The binder covers a largely helical face of its target, a DUF3489 domain-containing protein from Phyllobacteriaceae. Aromatic side chains and small residues occupy the middle of this face, with lysines toward its edges. The binder, an 81-residue minibinder, meets it with its first and third helices.

Target sequence: MPTTPDTAPKASRSVGATPTKADLMLKKLKSAKGATIEAMMEATGWQAHSVRGFLSGTVKKKFGLSLTSEAGKDGIRRYRIGNGVAAEG

Starting binder sequence: SMSREEFKREAAEQLLYEYEEEGMSEEKLREYRKNRRKLLRHADRNWDRIAEALEREGAEDVIMDFANEFMQLLERGVNLQ

Predicted complex (target, then binder):
């Protein structure tokens, strides 16, 4: 009989301490709207290049999450992670 | 707890990710290598502060904040020999 974990899908810490910036970023990326670079900069205090590095390195490579982006009609790019497993062999 | 050498490796990797986002020409690769050495020295000089932060904060946050601070100092022209 398969057992499914009843906990949240992330191994994030309980909220007994200050939420990490990485946790805040992942929350924004999981939302239906996703996140712009500017919104992520505001949430973390990181410069744009640091936010981009977090997305490509930490989110995609270290966490192995399915990062996507789409430009809206206004040309503003929004980033999102889904529930899919990264296509990594 | 994260060791000094492990922290330095992680920070250098974050710096590499940021350079890769800009496109890696030969000139950019040389710049990355030079700034990586400066970043590693900066981590050594600040290790007591970094280690204390690692006890209070998530390691990823400390790494990211450190890399972001380092790049700000470079952009401001601070000598990080």
């Amino acid at each position: 009989m398969p057992t499914t974990p009843d906990t949240a899908p992330k191994a994030s810490r309980s909220v007994g301490a200050t939420p990490t910036k990485a946790d805040l970023m992942l929350k924004k990326l999981k939302s239906a709207k996703g996140a712009t670079i500017e919104a992520m900069m505001e949430a973390t205090g990181w410069q744009a290049h640091s936010v981009r590095g977090f997305l490509s390195g930490t989110v995609k490579k270290k966490f192995g999450l399915s990062l996507t982006s789409e430009a809206g009609k206004d040309g503003i790019r929004r980033y999102r992670i889904g529930n899919g497993v990264a296509a990594e062999g | 707890s994260m060791s000094r050498e492990e922290f330095k490796r992680e920070a250098a990797e974050q710096l590499l990710y940021e350079y890769e986002e800009e496109g890696m020409s030969e000139e950019k690769l040389r710049e990355y290598r030079k700034n990586r050495r400066k970043l590693l020295r900066h981590a050594d000089r600040n290790w007591d502060r970094i280690a204390e932060a690692l006890e209070r904060e998530g390691a990823e946050d400390v790494i990211m904040d450190f890399a972001n601070e380092f790049m700000q100092l470079l952009e401001r022209g601070v000598n990080l020999q």

The covered surface includes target T20 to A22, the loop residues W46 and Q47, and the helical stretch from H49 to F63. All structures and effects on binding reported here come from computation, not experiment. Each step changes the incumbent, the best design so far, and is judged against it.

## Step 1: E18N

Engineered into the incumbent, E18N is predicted to preserve binding to the target. In helix 1, E18 lies against target H49 and S50 and hydrogen-bonds to both, whereas the shorter, neutral asparagine only grazes them and G53. The glutamate's bonds thus seem to bring little net benefit. The starting design remains the incumbent.

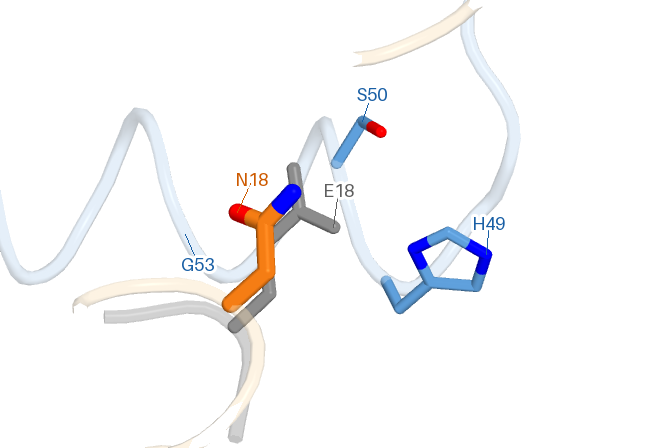
E18N beside target H49, S50 and G53, with the old side chain gray, the new one orange and target residues blue. The close-ups each come from a single predicted structure, whose polar contacts are dashed; the text goes by what most predictions agree on, which may be fewer bonds.

## Step 2: Q14M+Y17E+E21Y

Q14M+Y17E+E21Y, all in helix 1, weakens predicted affinity for the target. Beforehand, binder Q14 makes only glancing contacts, Y17 covers target G53, G57 and K61, and E21 rests against R52 while hydrogen-bonding to S56. The variant cannot be placed reliably, so its contacts are unknown. Glycines leave room for a flat ring, making the loss of Y17 one plausible cost. The set is dropped.

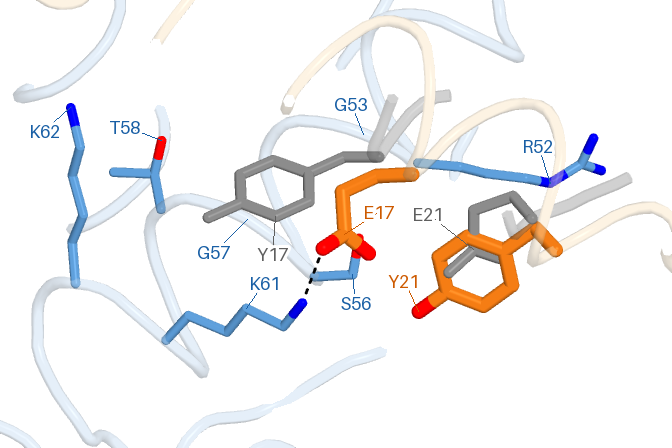
Y17E and E21Y near target R52, G53, S56, G57 and K61.

## Step 3: Q14N+N68H+E75V

With Q14N+N68H+E75V, the binder's modelled hold on the target loosens greatly. Binder N68, in helix 3, sits against target W46 and S50 and hydrogen-bonds to S50 and the Q47 backbone, while Q14 and E75 are marginal contacts. No dependable complex emerges. Histidine may fit that polar niche poorly, but the three changes cannot be separated here, and none is kept.

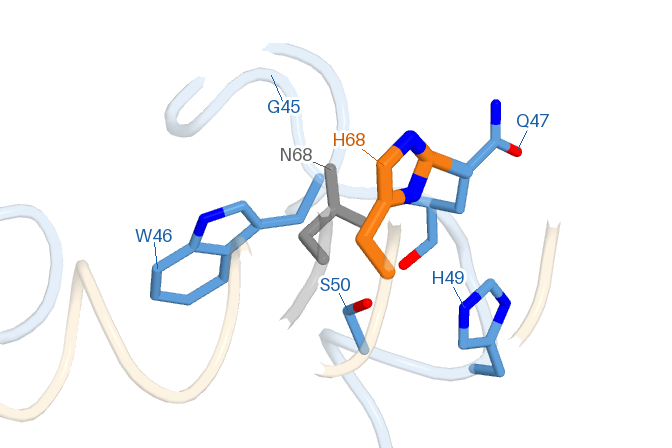
N68H near target W46, Q47 and S50.

## Step 4: Y17T+E21Y+E75N

What happens to predicted binding with Y17T+E21Y+E75N is that it falls sharply. Threonine is too small to replace the binder's ring over target G53 and G57, and tyrosine at 21 removes an acid from beside target R52. Either could matter, as could the change at peripheral E75, but the variant's placement is too uncertain to tell. The incumbent stands.

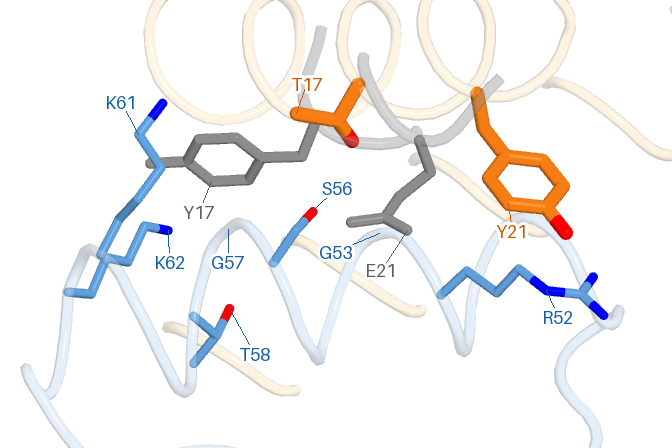
Y17T and E21Y near target R52, G53, S56, G57 and K61.

## Step 5: E20L+M64Q+D65E

Should E20L+M64Q+D65E be made, recognition of the target is expected to deteriorate severely. Binder E20 forms a salt bridge with target K61, M64 nestles against W46, S50 and F54, and D65 pairs with K21 and hydrogen-bonds to W46. The variant yields no trustworthy structure and is discarded. It removes a charge, puts a polar amide against aromatic rings and lengthens an acid, any of which might be costly.

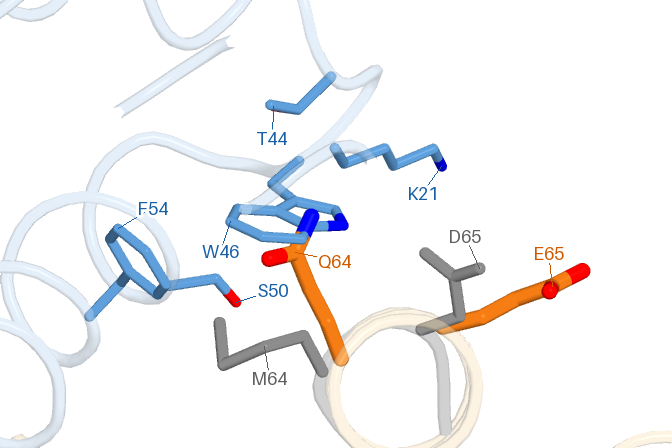
M64Q and D65E, laid onto the earlier design's pose, near target K21, W46, S50 and F54.

## Step 6: E18Y

With E18Y in place, the target is predicted to be engaged worse than by the incumbent. It is unclear where this variant sits. Since asparagine is tolerated at binder position 18, losing the glutamate's bonds to target H49 and S50 is an unlikely explanation, and the bulk of the ring is a likelier one. The change is not kept.

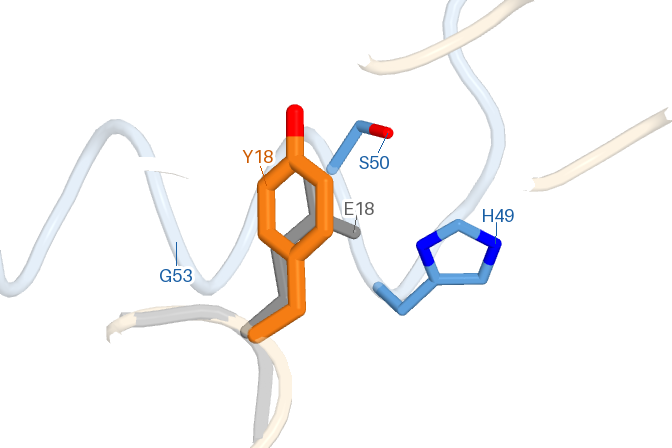
E18Y, laid onto the earlier design's pose, near target H49, S50 and G53.

## Step 7: A11S+E18N+N68D

Engineered into the incumbent, A11S+E18N+N68D tightens predicted binding. Binder position 11 has no steady target contact before or after, and N18 keeps a hydrogen bond to target S50. D68 retains the contacts of N68 and adds hydrogen bonds to target Q47, through both its side chain and its backbone.

A carboxylate is a strong acceptor, well suited to the donors around Q47 and S50. With E18N neutral by itself, N68D is the likeliest source of the gain, though it is not isolated. All three changes pass into the new incumbent.

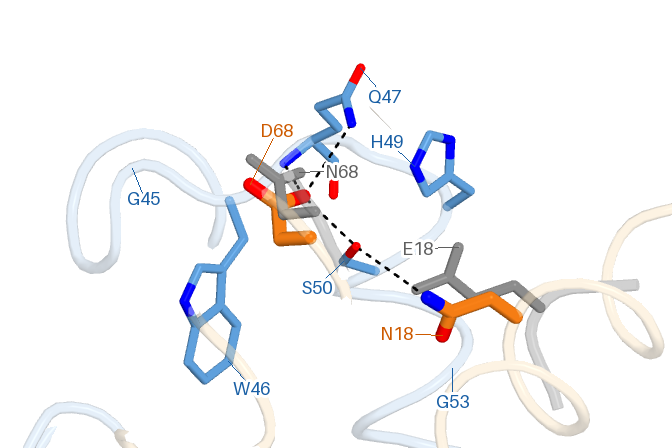
N68D and E18N near target W46, Q47, H49 and S50.

## Step 8: E75P

E75P greatly weakens computed affinity for the target. Binder E75 only skims target Q47 and H49, so it has little direct contact to lose, yet the variant finds no reliable binding position. Proline lacks a backbone amide hydrogen and may distort helix 3, which carries much of the interface. The glutamate stays.

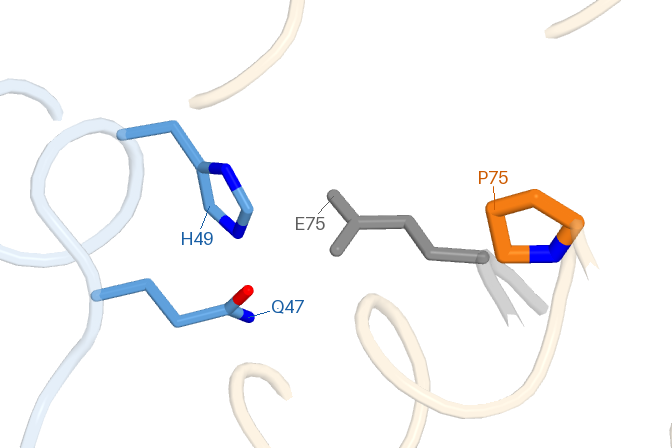
E75P, laid onto the earlier design's pose, near target Q47 and H49.

## Step 9: E22M

With E22M, the binder's predicted hold on the target tightens. In helix 1, E22 scarcely reaches target H49, whereas methionine settles against it. A flexible, nonpolar side chain can cover a histidine ring without burying a charge, which probably explains the gain. Although the backbone of binder D68 loses its hydrogen bond to Q47, this variant becomes the incumbent.

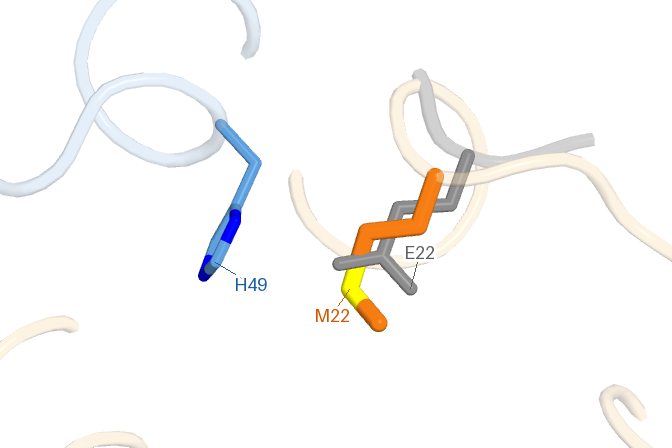
E22M beside target H49.

## Step 10: E75I

What happens to modelled binding with E75I is that it goes down. Like the glutamate, isoleucine merely brushes target Q47 and H49, and the backbone of binder D68 even regains its bond to Q47. The contacts do not explain the loss, and the change is set aside.

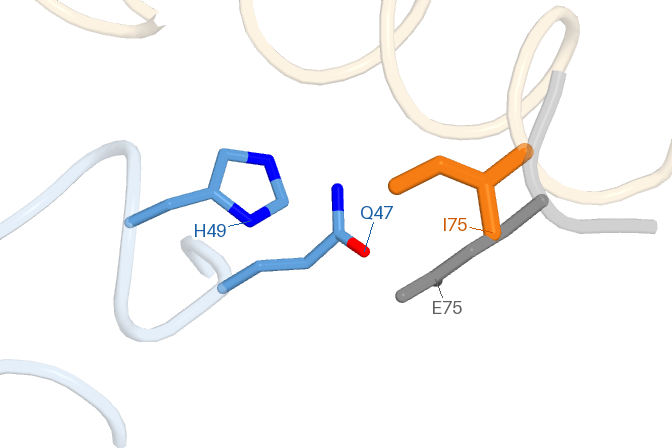
E75I beside target Q47 and H49.

## Step 11: Q14N

Should Q14N be made, predicted recognition of the target deteriorates sharply. In the incumbent, binder Q14 now hydrogen-bonds to the backbone of target G53. Asparagine offers the same amide one methylene shorter and may fail to reach, although the variant gives no dependable structure to check. This change could also have contributed to the loss in step 3. Q14 is retained.

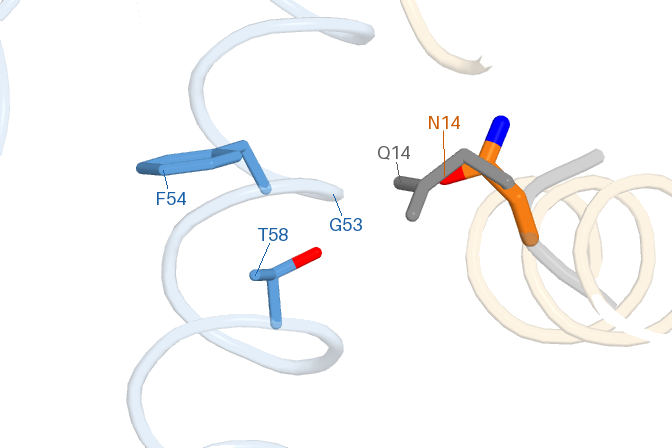
Q14N near target G53, F54 and T58.

## Step 12: D61Q

With D61Q in place, the target is engaged far worse than by the incumbent, according to the prediction. In helix 3, D61 lies against target T20 and K21 and hydrogen-bonds to the backbone of K21 and A22. Glutamine loses the A22 bond, and binder Y17 slips off target G53. The exposed backbone amides at the start of a target helix probably suit a carboxylate better than a neutral amide. The change is dropped.

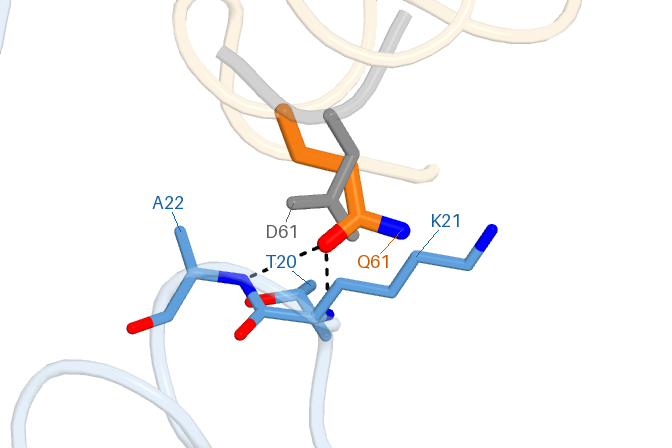
D61Q beside target T20, K21 and A22.

## Step 13: E60I

Engineered into the incumbent, E60I is predicted to tighten binding greatly. In the starting design, binder E60 bonds to target T58 and K62, but in the incumbent it has only faint contact with A22, T58 and F63. Isoleucine fits against all three. Their methyl groups and aromatic ring form a largely nonpolar patch, which a branched hydrocarbon presumably fills better than an acid. I60 is carried forward.

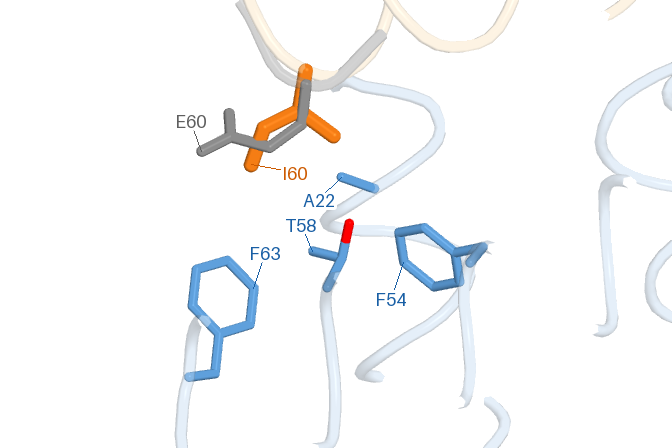
E60I among target A22, F54, T58 and F63.

## Step 14: Q72E

Q72E leaves predicted affinity for the target essentially as it is. Binder Q72, in helix 3, leans on target Q47. Glutamate makes only light contact there, while the backbone of binder D68 recovers its bond to Q47. These effects may cancel, or both may be minor. The incumbent keeps Q72.

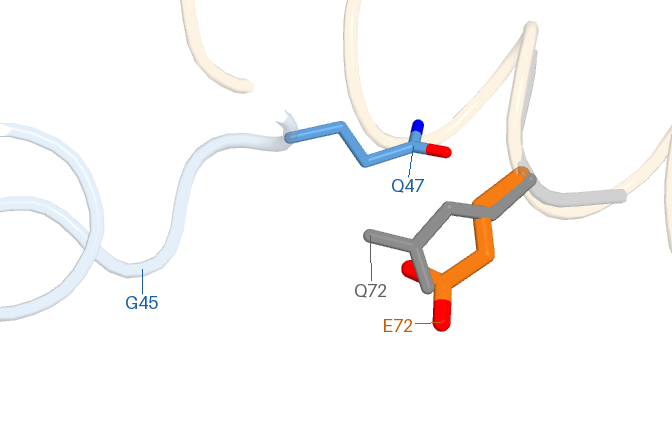
Q72E near target G45 and Q47.

## Step 15: Y17D+N18Y+D61E

With Y17D+N18Y+D61E, the binder's computed hold on the target loosens greatly. D17 hardly reaches target G53 and G57 and leaves K61, while Y18 touches H49 but gives up S50. E61 keeps the bonds to the K21 and A22 backbone and adds one to T20. Elsewhere, binder M22 loses H49, I60 trades A22 for F54, and D68 closes on Q47. The contacts point more toward the helix 1 changes than toward D61E, without proving it. None is kept.

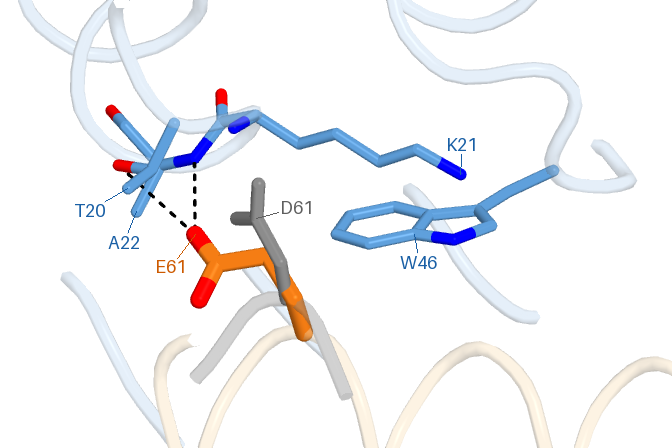
D61E beside target T20, K21 and A22.

## Step 16: Y17S+N18I+M64Y

What happens to predicted binding with Y17S+N18I+M64Y is that it drops steeply. Of the tyrosine's partners, S17 retains only target G53, and I18 lies against H49 and S50 but cannot form the side-chain hydrogen bond. Y64 keeps W46 and F54, loses S50 and bonds to T58. Binder I60 meanwhile loses T58, and D68 gains contact with Q47. Uncovering the glycines and crowding I60 are both possible costs, and the set is discarded.

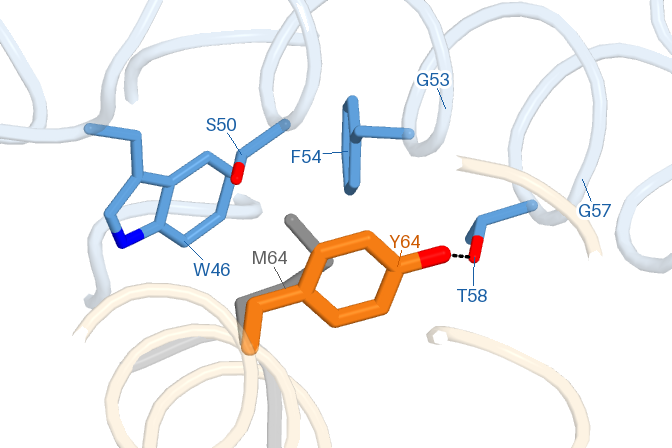
M64Y near target W46, S50, F54 and T58.

## Step 17: D61N

Should D61N be made, recognition of the target is expected to deteriorate. Asparagine stays against target T20 and K21 and bonds to the K21 backbone but, like glutamine, loses A22. Added contact between binder D65 and K21 does not compensate. Because asparagine nearly matches aspartate in size, the result suggests that the carboxylate itself matters. D61 stays.

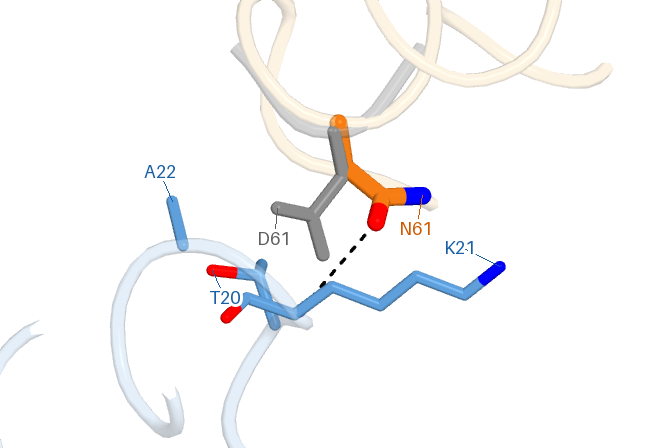
D61N beside target T20, K21 and A22.

## The resulting design

The best design overall is the incumbent from step 13, carrying A11S+E18N+E22M+E60I+N68D. It is predicted to bind far better than the start, and its interface is modelled with confidence.

Final binder sequence: SMSREEFKRESAEQLLYNYEEMGMSEEKLREYRKNRRKLLRHADRNWDRIAEALEREGAIDVIMDFADEFMQLLERGVNLQ

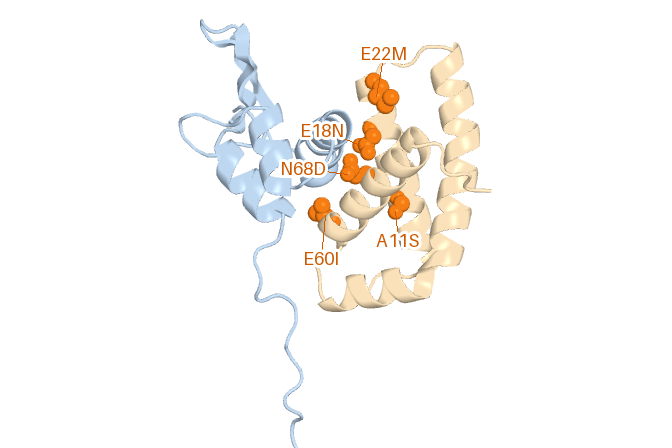
The whole final complex, with the target pale blue, the binder pale orange and side chains that differ from the start as orange spheres.

Along helix 3, the predictions favor a branched nonpolar residue at binder position 60, against target A22, T58 and F63, and aspartate at 61, facing the K21 and A22 backbone. Aspartate at 68 appears to suit Q47 and S50, though it arrives with other changes. M64 against W46 and F54, and D65 beside K21, persist but are never varied alone.

Along helix 1, they favor glutamine at 14, long enough to reach the G53 backbone, and methionine at 22, which joins binder M71 against target H49. Position 18 accepts asparagine or glutamate beside S50. Every variant lacking Y17, the ring over G53 and G57, fares worse, though each also carries other changes. The same holds for E21, beside R52 and S56, while the salt bridge from binder E10 to K62 goes untested.

The predictions argue against neutral amides at 61, a shortened amide at 14, tyrosine at 18, and proline or isoleucine at 75. Overall, they favor nonpolar side chains on the target's ring-bearing patches, and polar groups of suitable length and charge at its exposed backbone.